Engineer: The target is a histidine phosphatase family protein from Alteromonas, possibly only one domain of it. The binder is a minibinder of 74 residues. These are the two sequences.
Target sequence: MITTNLFRNVLLLLLLSGAGNHAMAYDVYLTRHFEKQSQSADPELTAKGHWRAKQLINLLEDAEIARIYSTQYLRTQQSVAPIAKQLNLEVEIYPADNLQALADQIKTKQLNVLVVGHSNTIPPLISLLGGKSKAMAEEDFGELFKLQIVEGEVSSSSQLVGMDE
Starting binder sequence: MIKLPPEELILEGAEEFLRLHRDDPRFRNPQSALIEVYRAFRRAYEGFDVLLFMRVTRYLIARRPELFRGDGAR

Predicted complex (target, then binder):
Amino acid sequence: MITTNLFRNVLLLLLLSGAGNHAMAYDVYLTRHFEKQSQSADPELTAKGHWRAKQLINLLEDAEIARIYSTQYLRTQQSVAPIAKQLNLEVEIYPADNLQALADQIKTKQLNVLVVGHSNTIPPLISLLGGKSKAMAEEDFGELFKLQIVEGEVSSSSQLVGMDE
Amino acid sequence: MIKLPPEELILEGAEEFLRLHRDDPRFRNPQSALIEVYRAFRRAYEGFDVLLFMRVTRYLIARRPELFRGDGAR
């Protein structure tokens, strides 16, 4: 029937085949900056925007975020400053006019990340990452998108930051 | 790498950095110029972080408002 060498070789193959799947999954969280003041060249968050930035901690403190990316605008940096402080992570600045470079970096590193951007940059970035994008209106604040990426297969979901009454 | 000088010197240095590079195409767009300030100062100064960068940004907007007119970011 089965020889001792064949049985040993089959057992070795089973051990090797089980080791690889763990390293192939990561999550990408993406959001537009929160509520901003009007009538400024680089508007800062409103009080509501700052409140929502703190609510982001409740959703992400246990998400094992390894990197936080923001554009250079005050409103985007402020939207992630509380969670960055909570997690003791530096915020990394990326240019809004080169989303492909950011998408490539995210796919290469395959770490859990948080990205904050703009209503006109987050949907295209989701598409570049293989997720299902949707248009955002200028009045849309607080949606946290999640892409779960497993061996290149992307699952999309979202939830609202700060829905708890 | 240089230890972080007093904030006033960082703020004044950022304005001077823009002046010294005024003919560099990367500095014609104010948002691209801010990225170059961030990269240069992050590389040069120990302890330059996003919180200090936000103060630099506010300072530059107040000092050079003509450079910071409406953009397409929303």
How does this starting design sit on the target?

Analyst: First, a caution: no laboratory measurement enters here, and both the structures and the binding effects are computed predictions. In the model, binder helices 2 and 3 and the C-terminal tail make the interface. On helix 2, Q31 hydrogen-bonds to the target's Q72, I35 packs against Q72 and P95, Y38 packs against I93, and R42 forms a salt bridge with E90. On helix 3, V50, F53, M54 and T57 lie along the target's 72-77 stretch, R58 pairs with E44, and I61 rests on D42. In the tail, D71 and A73 meet Y73, while the backbone of R74 hydrogen-bonds to R32, H33 and N120.

Engineer: The first mutant carries two changes, Y38->D on helix 2 and I61->Q on helix 3. The tyrosine packs on the target's I93 and the isoleucine on its D42. Does this pair make the binder stick better?

Analyst: No, it is predicted to make binding much worse. The model finds no placement it trusts, so there are no new contacts to read. A likely reason is that both changes put polar or charged groups where the binder had offered greasy surface, but the pair can't be split. The starting design remains the running best.

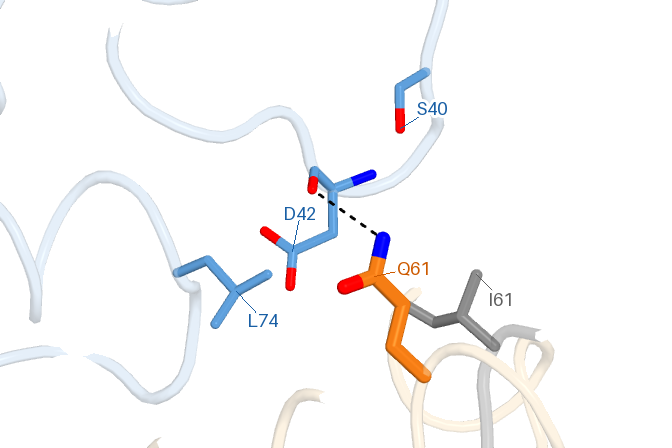
Close-up of I61->Q with the target's S40, D42 and L74; the old side chain is gray, the new one orange and the target's residues blue. Throughout, dashed lines are the polar contacts of just the one model drawn; the description keeps to bonds found in a majority of the models.

Engineer: Next is Q31->R, alone, on helix 2. Q31 hydrogen-bonds to the target's Q72 through both side chain and backbone, and packs on Q72 and Y73. Is the effect on affinity enhancing, neutral or detrimental?

Analyst: Neutral, by the prediction. R31 forms a salt bridge with the target's D42, its side chain hydrogen-bonds to the backbone of A41, and it still lies against Y73. The side-chain bond to Q72 is gone, though, so the gains and losses may roughly cancel. The running best doesn't change.

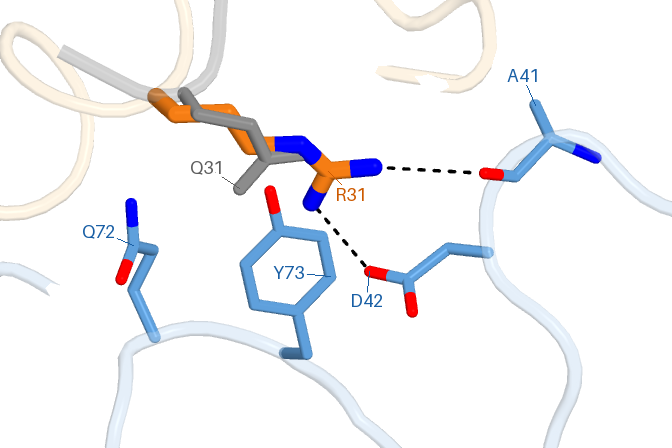
Close-up of Q31->R with the target's A41, D42, Q72 and Y73.

Engineer: Now T57->Q, on helix 3. The threonine only packs on the target's L74. Tighter, looser or same?

Analyst: Tighter, as modelled, by a plain margin. Q57 keeps the packing on L74, and its side chain adds hydrogen bonds to the backbone of Q72 and to Q77. The longer, polar side chain probably helps by reaching partners that threonine doesn't. This mutant becomes the running best.

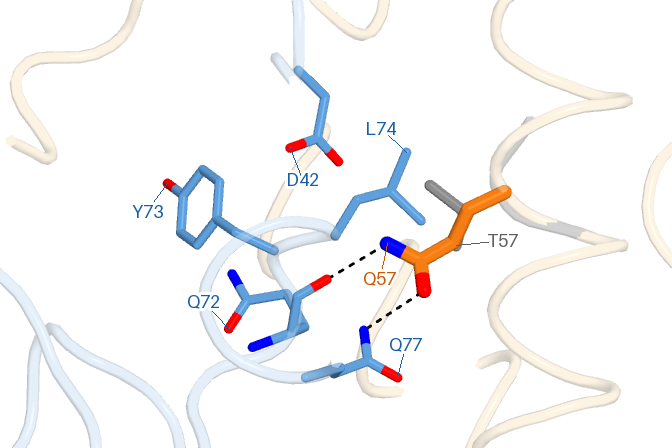
Close-up of T57->Q with the target's D42, Q72, Y73, L74 and Q77.

Engineer: On that background, F53->V, also on helix 3. The phenylalanine packs on the target's Q77. Does binding go up, go down or stay level?

Analyst: It goes down, and the predicted drop is large. No confident placement survives. Valine is much smaller than phenylalanine, so lost bulk is the likely cause. The T57->Q mutant stays the running best.

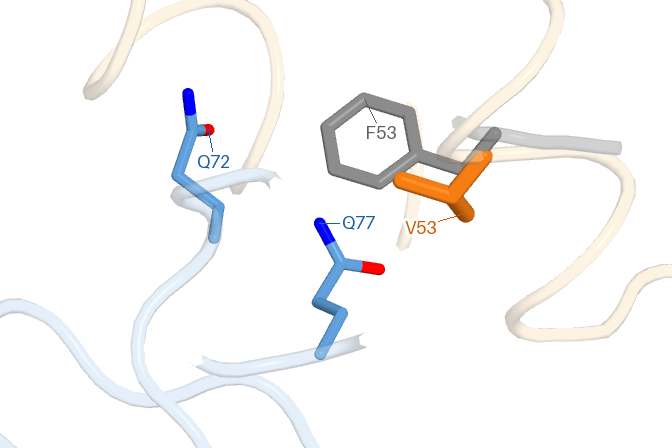
Close-up of F53->V with the target's Q72 and Q77.

Engineer: This one combines Q31->R with V50->L. In the running best, Q31 hydrogen-bonds to the target's Q72 and packs on Q72 and Y73, while V50, on helix 3, packs on Q77 and V91. What's the verdict?

Analyst: Favorable: plainly stronger predicted binding. R31 pairs with the target's D42, and its side chain hydrogen-bonds to the backbones of A41 and Q72. L50 keeps its predecessor's contacts and adds A81, which fits a slightly larger greasy side chain. Nearby, I35 now reaches I93 and M54 reaches Q78. Q31->R alone looked neutral on the starting design, but V50->L has no test of its own, so the credit stays shared. Both changes are carried forward.

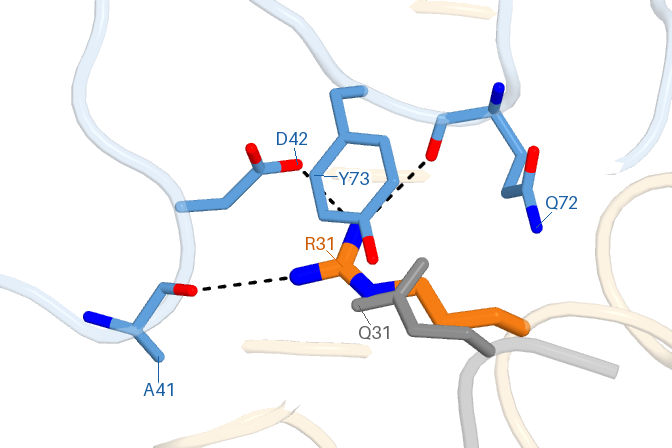
Close-up of Q31->R with the target's A41, D42, Q72 and Y73.

Engineer: H21->R moves to helix 1, where H21 has no steady contact with the target. Does it improve binding?

Analyst: No, predicted binding stays roughly where it was. R21 has no steady target contact either, which fits a position outside the interface. The running best is unchanged.

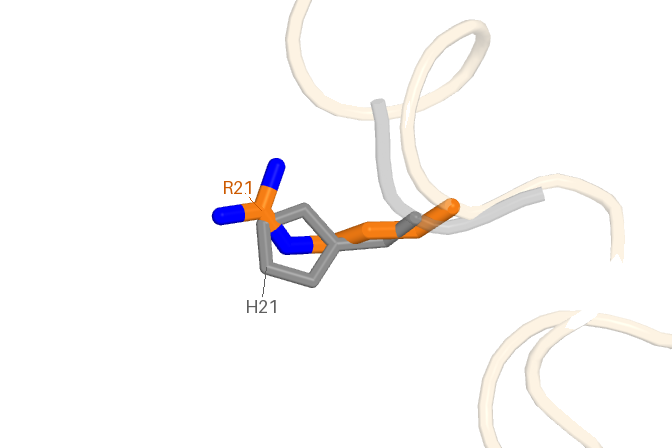
Close-up of H21->R, with no target residue close enough to be drawn.

Engineer: Then a double mutant on helix 2, R31->F with Y38->L. R31 has its salt bridge to the target's D42, its bonds to the backbones of A41 and Q72, and packing on D42, Q72 and Y73. Y38 packs on V91 and I93, and its side chain hydrogen-bonds to the backbone of V91. Enhancing, neutral or detrimental?

Analyst: Detrimental, with a large predicted loss. F31 still packs on D42, Q72 and Y73 but has neither the charge nor the hydrogen bonds, and L38 keeps no steady contact. Q57 picks up a hydrogen bond to D42, evidently not enough to compensate. Two polar anchors go at once, a plausible cause, though the shares can't be separated. The running best stands.

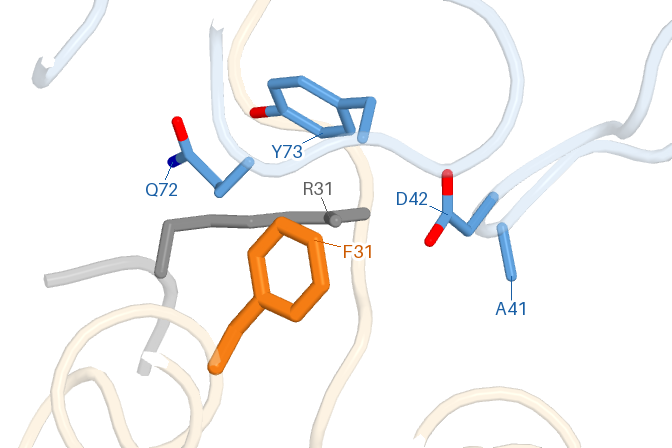
Close-up of R31->F with the target's A41, D42, Q72 and Y73.

Engineer: L11->R is back on helix 1, and L11 has no steady contact with the target. Tighter, looser or same?

Analyst: Tighter, according to the model, and plainly so. Yet R11 doesn't steadily touch the target either. Elsewhere, I61 gains packing on the target's L74, while R31 loses its bond to the backbone of A41. Those small shifts don't explain the gain, so the cause stays open. The change is kept, and this mutant is the new running best.

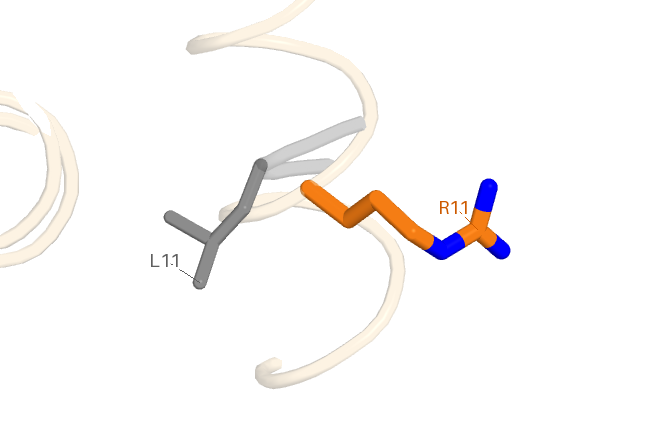
Close-up of L11->R, with no target residue close enough to be drawn.

Engineer: Now L50->E on helix 3, where the leucine packs on the target's Q77, A81 and V91. Does binding rise, fall or hold level?

Analyst: It falls, and the expected loss is large. E50 keeps only the packing on V91 and loses Q77 and A81. A negative charge is likely a poor substitute for a greasy side chain beside alanine and valine. The running best keeps L50.

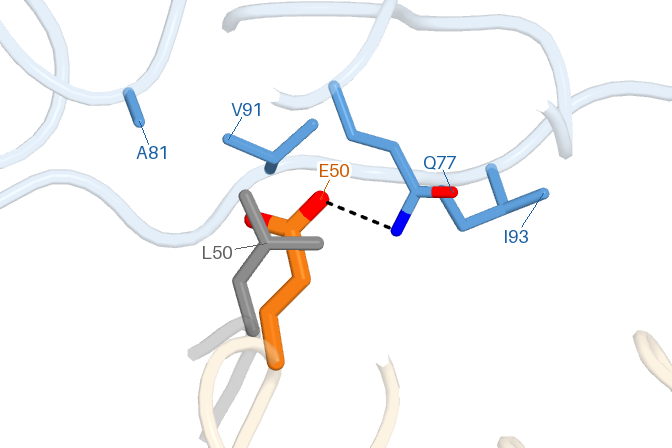
Close-up of L50->E with the target's Q77, A81, V91 and I93.

Engineer: The next mutant pairs Y38->K with A73->S. Y38 packs on the target's I93 and bonds to the backbone of V91. In the tail, A73 packs on Y73 and H118, and its backbone hydrogen-bonds to R75. What's the verdict?

Analyst: Unfavorable: much weaker predicted binding. K38 keeps the bond to V91's backbone but loses the packing on I93. S73 has only slight contact with R75 and E138. The tail finds other bonds, D71 to R75 and G72 to K36 and S40, all through the binder's backbone. Meanwhile R31 loses its salt bridge to D42 and its bond to Q72's backbone, and I35 loses Q72. Losing the aromatic ring may matter, but the two changes came together. Neither is kept.

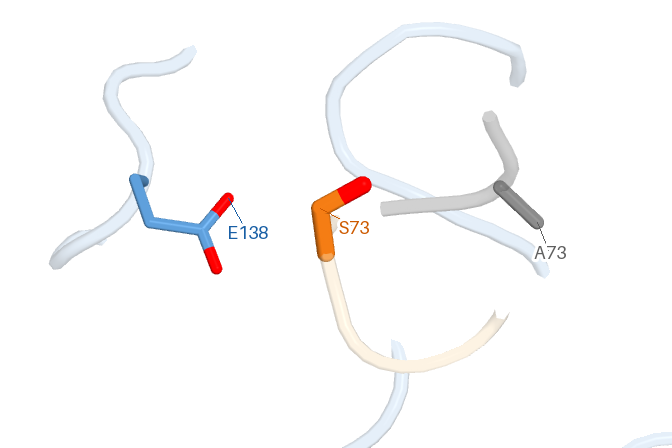
Close-up of A73->S with the target's E138, the old binder laid onto the new pose.

Engineer: R31->Y comes alone. The arginine has a salt bridge with the target's D42, a side-chain bond to the backbone of Q72, and packing on Q72 and Y73. Does tyrosine help?

Analyst: No, it is predicted to make binding much worse. Y31 still packs on Q72 and Y73, but the salt bridge and the hydrogen bond are gone. R42 gains a bond to the backbone of V91, which doesn't make up for it. The missing positive charge beside D42 is the likely reason. The running best keeps R31.

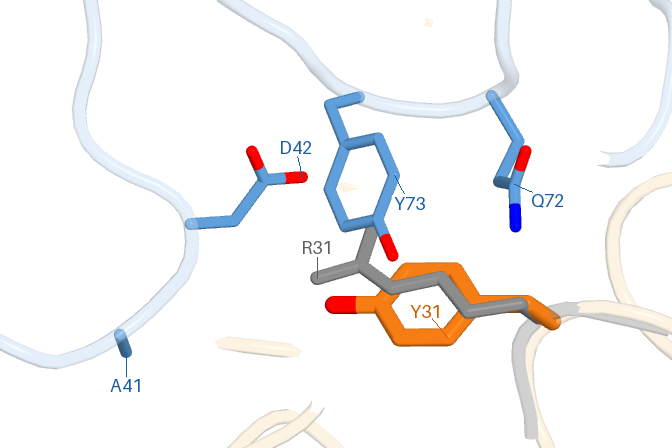
Close-up of R31->Y with the target's A41, D42, Q72 and Y73.

Engineer: Q57->R and A73->I come together. Q57 hydrogen-bonds to the target's Q77 and to the backbone of Q72, and packs on L74. A73 packs on Y73 and H118, with its backbone bonded to R75. How would you class the effect?

Analyst: Detrimental, and strongly so in the prediction. The model can't place this mutant with confidence, so the new contacts are unknown. Isoleucine may be too bulky where alanine fits, but the arginine could equally be at fault. The running best holds.

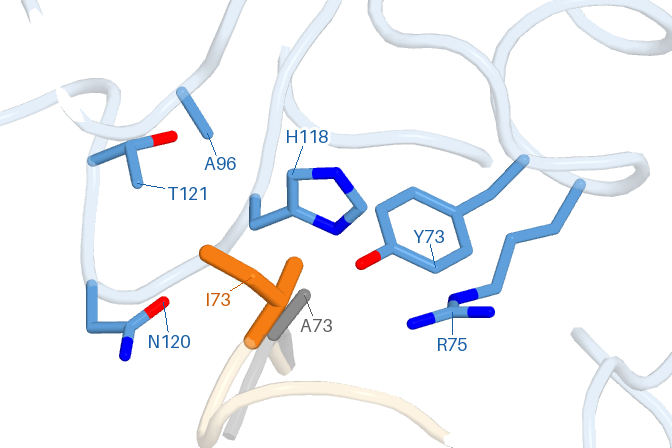
Close-up of A73->I with the target's Y73, R75, A96, H118, N120 and T121.

Engineer: Two neighbours in the loop before the tail change next, F68->R and R69->M. Both old residues pack on the target's A41. Tighter, looser or same?

Analyst: Looser, by a wide computed margin. Again there is no trustworthy pose. F68->R swaps a greasy ring for a charge, a plausible source of trouble, but R69->M changes too, and nothing here isolates either one. Both old residues stay in the running best.

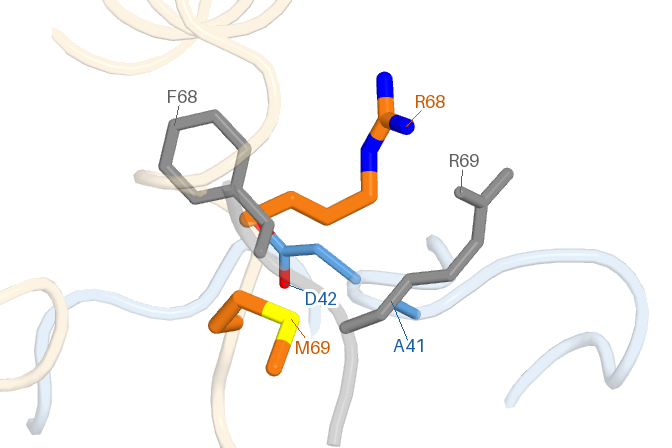
Close-up of F68->R and R69->M with the target's A41 and D42.

Engineer: At the C-terminus, R74->F. The backbone of R74 hydrogen-bonds to the target's R32, H33 and N120, and its side chain packs on N120. Up, down or level?

Analyst: Down, with a large predicted drop, even though F74 touches more of the target. It packs on Y73, A96, H118, N120 and T121, and its backbone bonds to R75. What disappears is the backbone bonding to R32, H33 and N120, and losing those polar contacts probably outweighs the extra packing. The running best keeps R74.

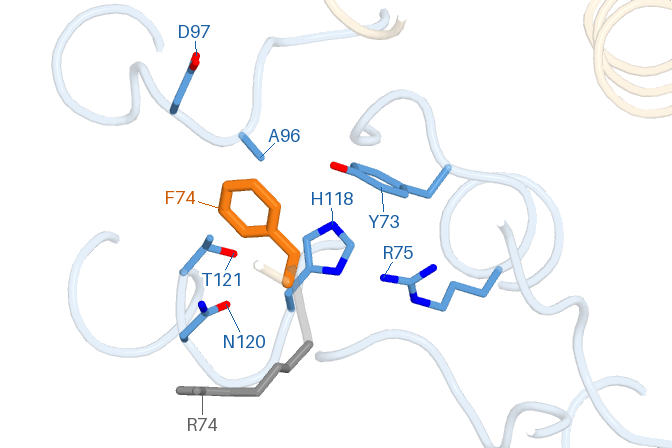
Close-up of R74->F with the target's Y73, R75, A96, D97, H118, N120 and T121.

Engineer: Here F53->I joins R74->A. F53 packs on the target's Q77, and R74 has the contacts just described. What's the verdict?

Analyst: Unfavorable: far weaker binding is predicted, again without a confident pose. Both new side chains are smaller than the old ones, so lost contact is a fair guess, but the damage can't be assigned to one position. The running best is unchanged.

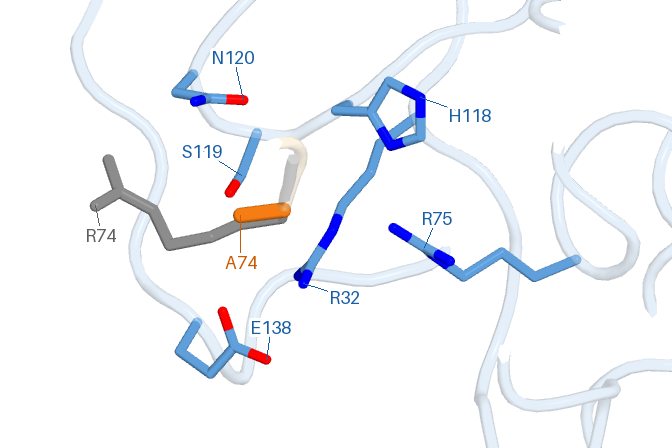
Close-up of R74->A with the target's R32, R75, H118, S119, N120 and E138.

Engineer: R31->Y returns, this time with R74->Y. R31 again offers its salt bridge to the target's D42, its bond to Q72's backbone and its packing on Q72 and Y73, and R74 its backbone bonds to R32, H33 and N120 and its packing on N120. Do the two tyrosines improve binding?

Analyst: No, predicted binding gets plainly worse, though the loss isn't in the largest class. Y31 keeps only the packing on Q72 and Y73, while Y74 keeps every contact its predecessor had. The lost charge at 31 is therefore the likelier culprit. Why R31->Y alone looks worse than this pair, the contacts don't say. The running best remains.

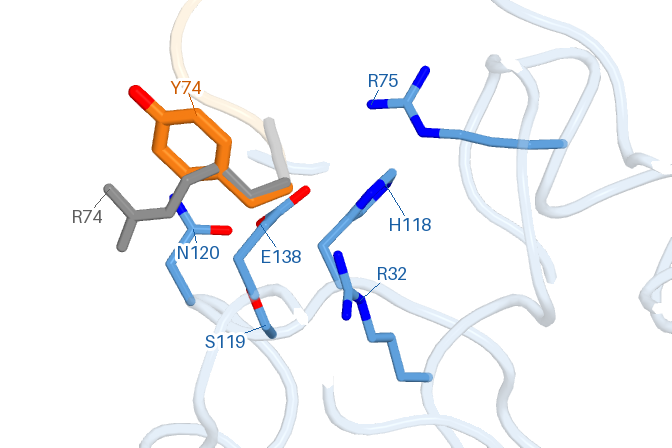
Close-up of R74->Y with the target's R32, R75, H118, S119, N120 and E138.

Engineer: Two lysines next, R31->K and Q57->K. R31 holds the target's D42 and the backbone of Q72 and packs on Q72 and Y73. Q57 bonds to Q77 and to Q72's backbone and packs on L74. Enhancing, neutral or detrimental?

Analyst: Detrimental, with a large modelled loss and no reliable pose. Lysine keeps the positive charge at 31, so charge alone may not be enough there. But Q57->K also replaces a neutral side chain with a charged one, and the two effects can't be untangled. Neither change is kept.

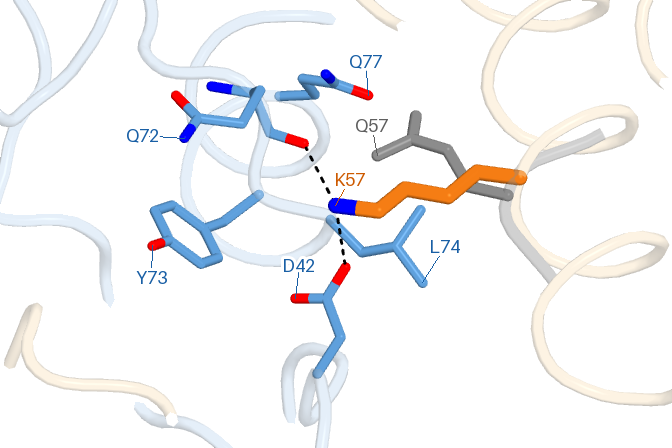
Close-up of Q57->K with the target's D42, Q72, Y73, L74 and Q77.

Engineer: L50->D goes back to the leucine that packs on the target's Q77, A81 and V91. Tighter, looser or same?

Analyst: Looser, and the prediction puts the loss as large. No confident pose emerges. As with glutamate, a negative charge replaces a greasy side chain, and that is probably what hurts. L50 stays in the running best.

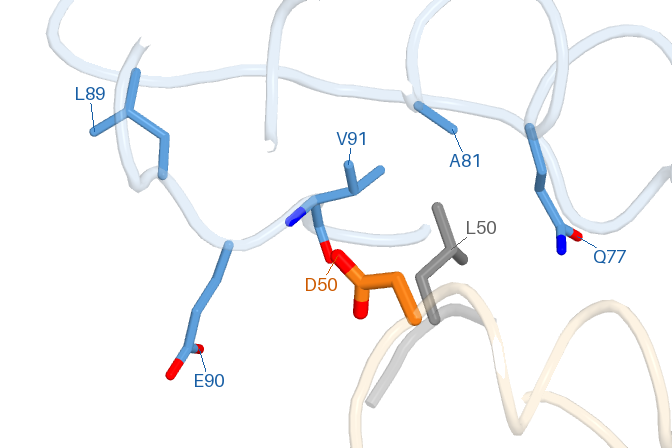
Close-up of L50->D with the target's Q77, A81, L89, E90 and V91, the variant laid onto the earlier design's pose.

Engineer: And I35->M, on helix 2, where the isoleucine packs on the target's Q72, I93 and P95. Does binding go up, go down or stay level?

Analyst: It goes down in the prediction, plainly but not drastically. M35 keeps all three contacts and adds Y94. F53 gains packing on Q72, and Q57 a hydrogen bond to it, while L50 loses A81. On paper that is more contact, so the contacts don't explain the loss. The running best keeps I35.

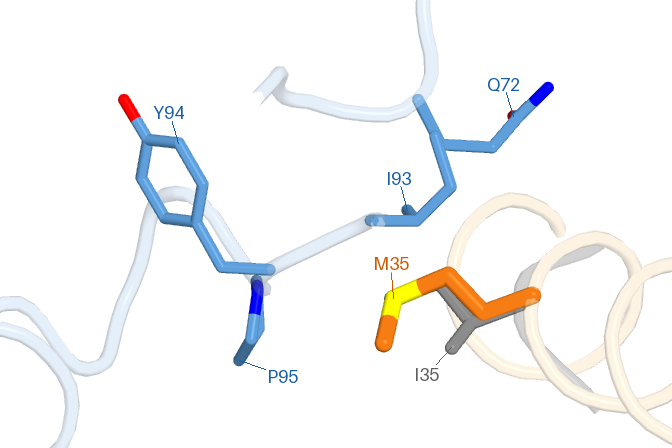
Close-up of I35->M with the target's Q72, I93, Y94 and P95.

Engineer: So which design comes out on top?

Analyst: The L11->R mutant, which carries four changes from the start: L11->R, Q31->R, V50->L and T57->Q. It is predicted to bind far better than the starting design, and its modelled interface is confident. Whether it really binds is unknown.
Final binder sequence: MIKLPPEELIREGAEEFLRLHRDDPRFRNPRSALIEVYRAFRRAYEGFDLLLFMRVQRYLIARRPELFRGDGAR

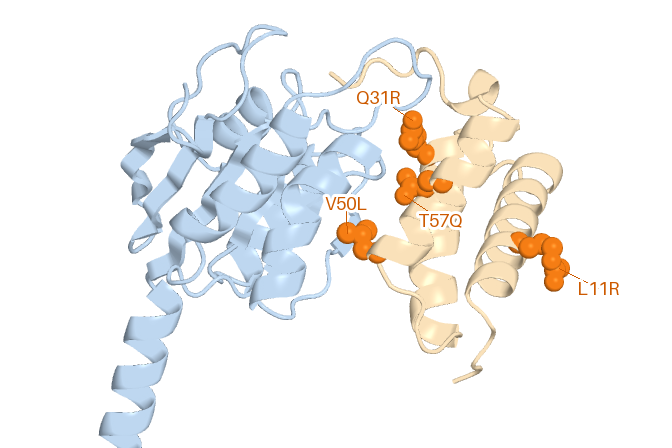
The whole final complex, target pale blue and binder pale orange, with the side chains that differ from the start as orange spheres.

Engineer: What does this target want from a binder, then?

Analyst: The predictions favor a binder that matches greasy patches with greasy side chains and polar spots with side chains that can answer them. At 50, facing the target's Q77, A81 and V91, they favor leucine; glutamate and aspartate each fail alone. At 53 they favor a full phenylalanine, since valine alone is costly. At 35, isoleucine does better than methionine.

At 57, glutamine is the clearest gain, bonding to Q77 and the backbone of Q72. Arginine and lysine there appear only in losing pairs, so they are doubtful rather than excluded. At 31, beside D42, arginine is favored over tyrosine once the other changes are in place, although it was neutral on the starting design. Phenylalanine and lysine at 31 were tried only in pairs.

Y38 looks worth keeping for its packing on I93 and its bond to V91's backbone: aspartate, leucine and lysine all came with large losses, but always alongside a second change. In the tail, the predictions favor keeping R74, whose backbone bonds to R32, H33 and N120; phenylalanine alone does badly there. A small alanine at 73, the F68-R69 pair and I61 also look best left alone, on weaker evidence. The salt bridges from R42 to E90 and from R58 to E44 persist in the final model, but no change tests them.

Away from the interface, L11->R helps for reasons the contacts don't show, and H21->R does nothing noticeable. So avoid acids at 50, a smaller side chain at 53 and the loss of arginine at 31, and don't judge a change by its contact count alone: R74->F and I35->M both gain packing and are still predicted to bind less well.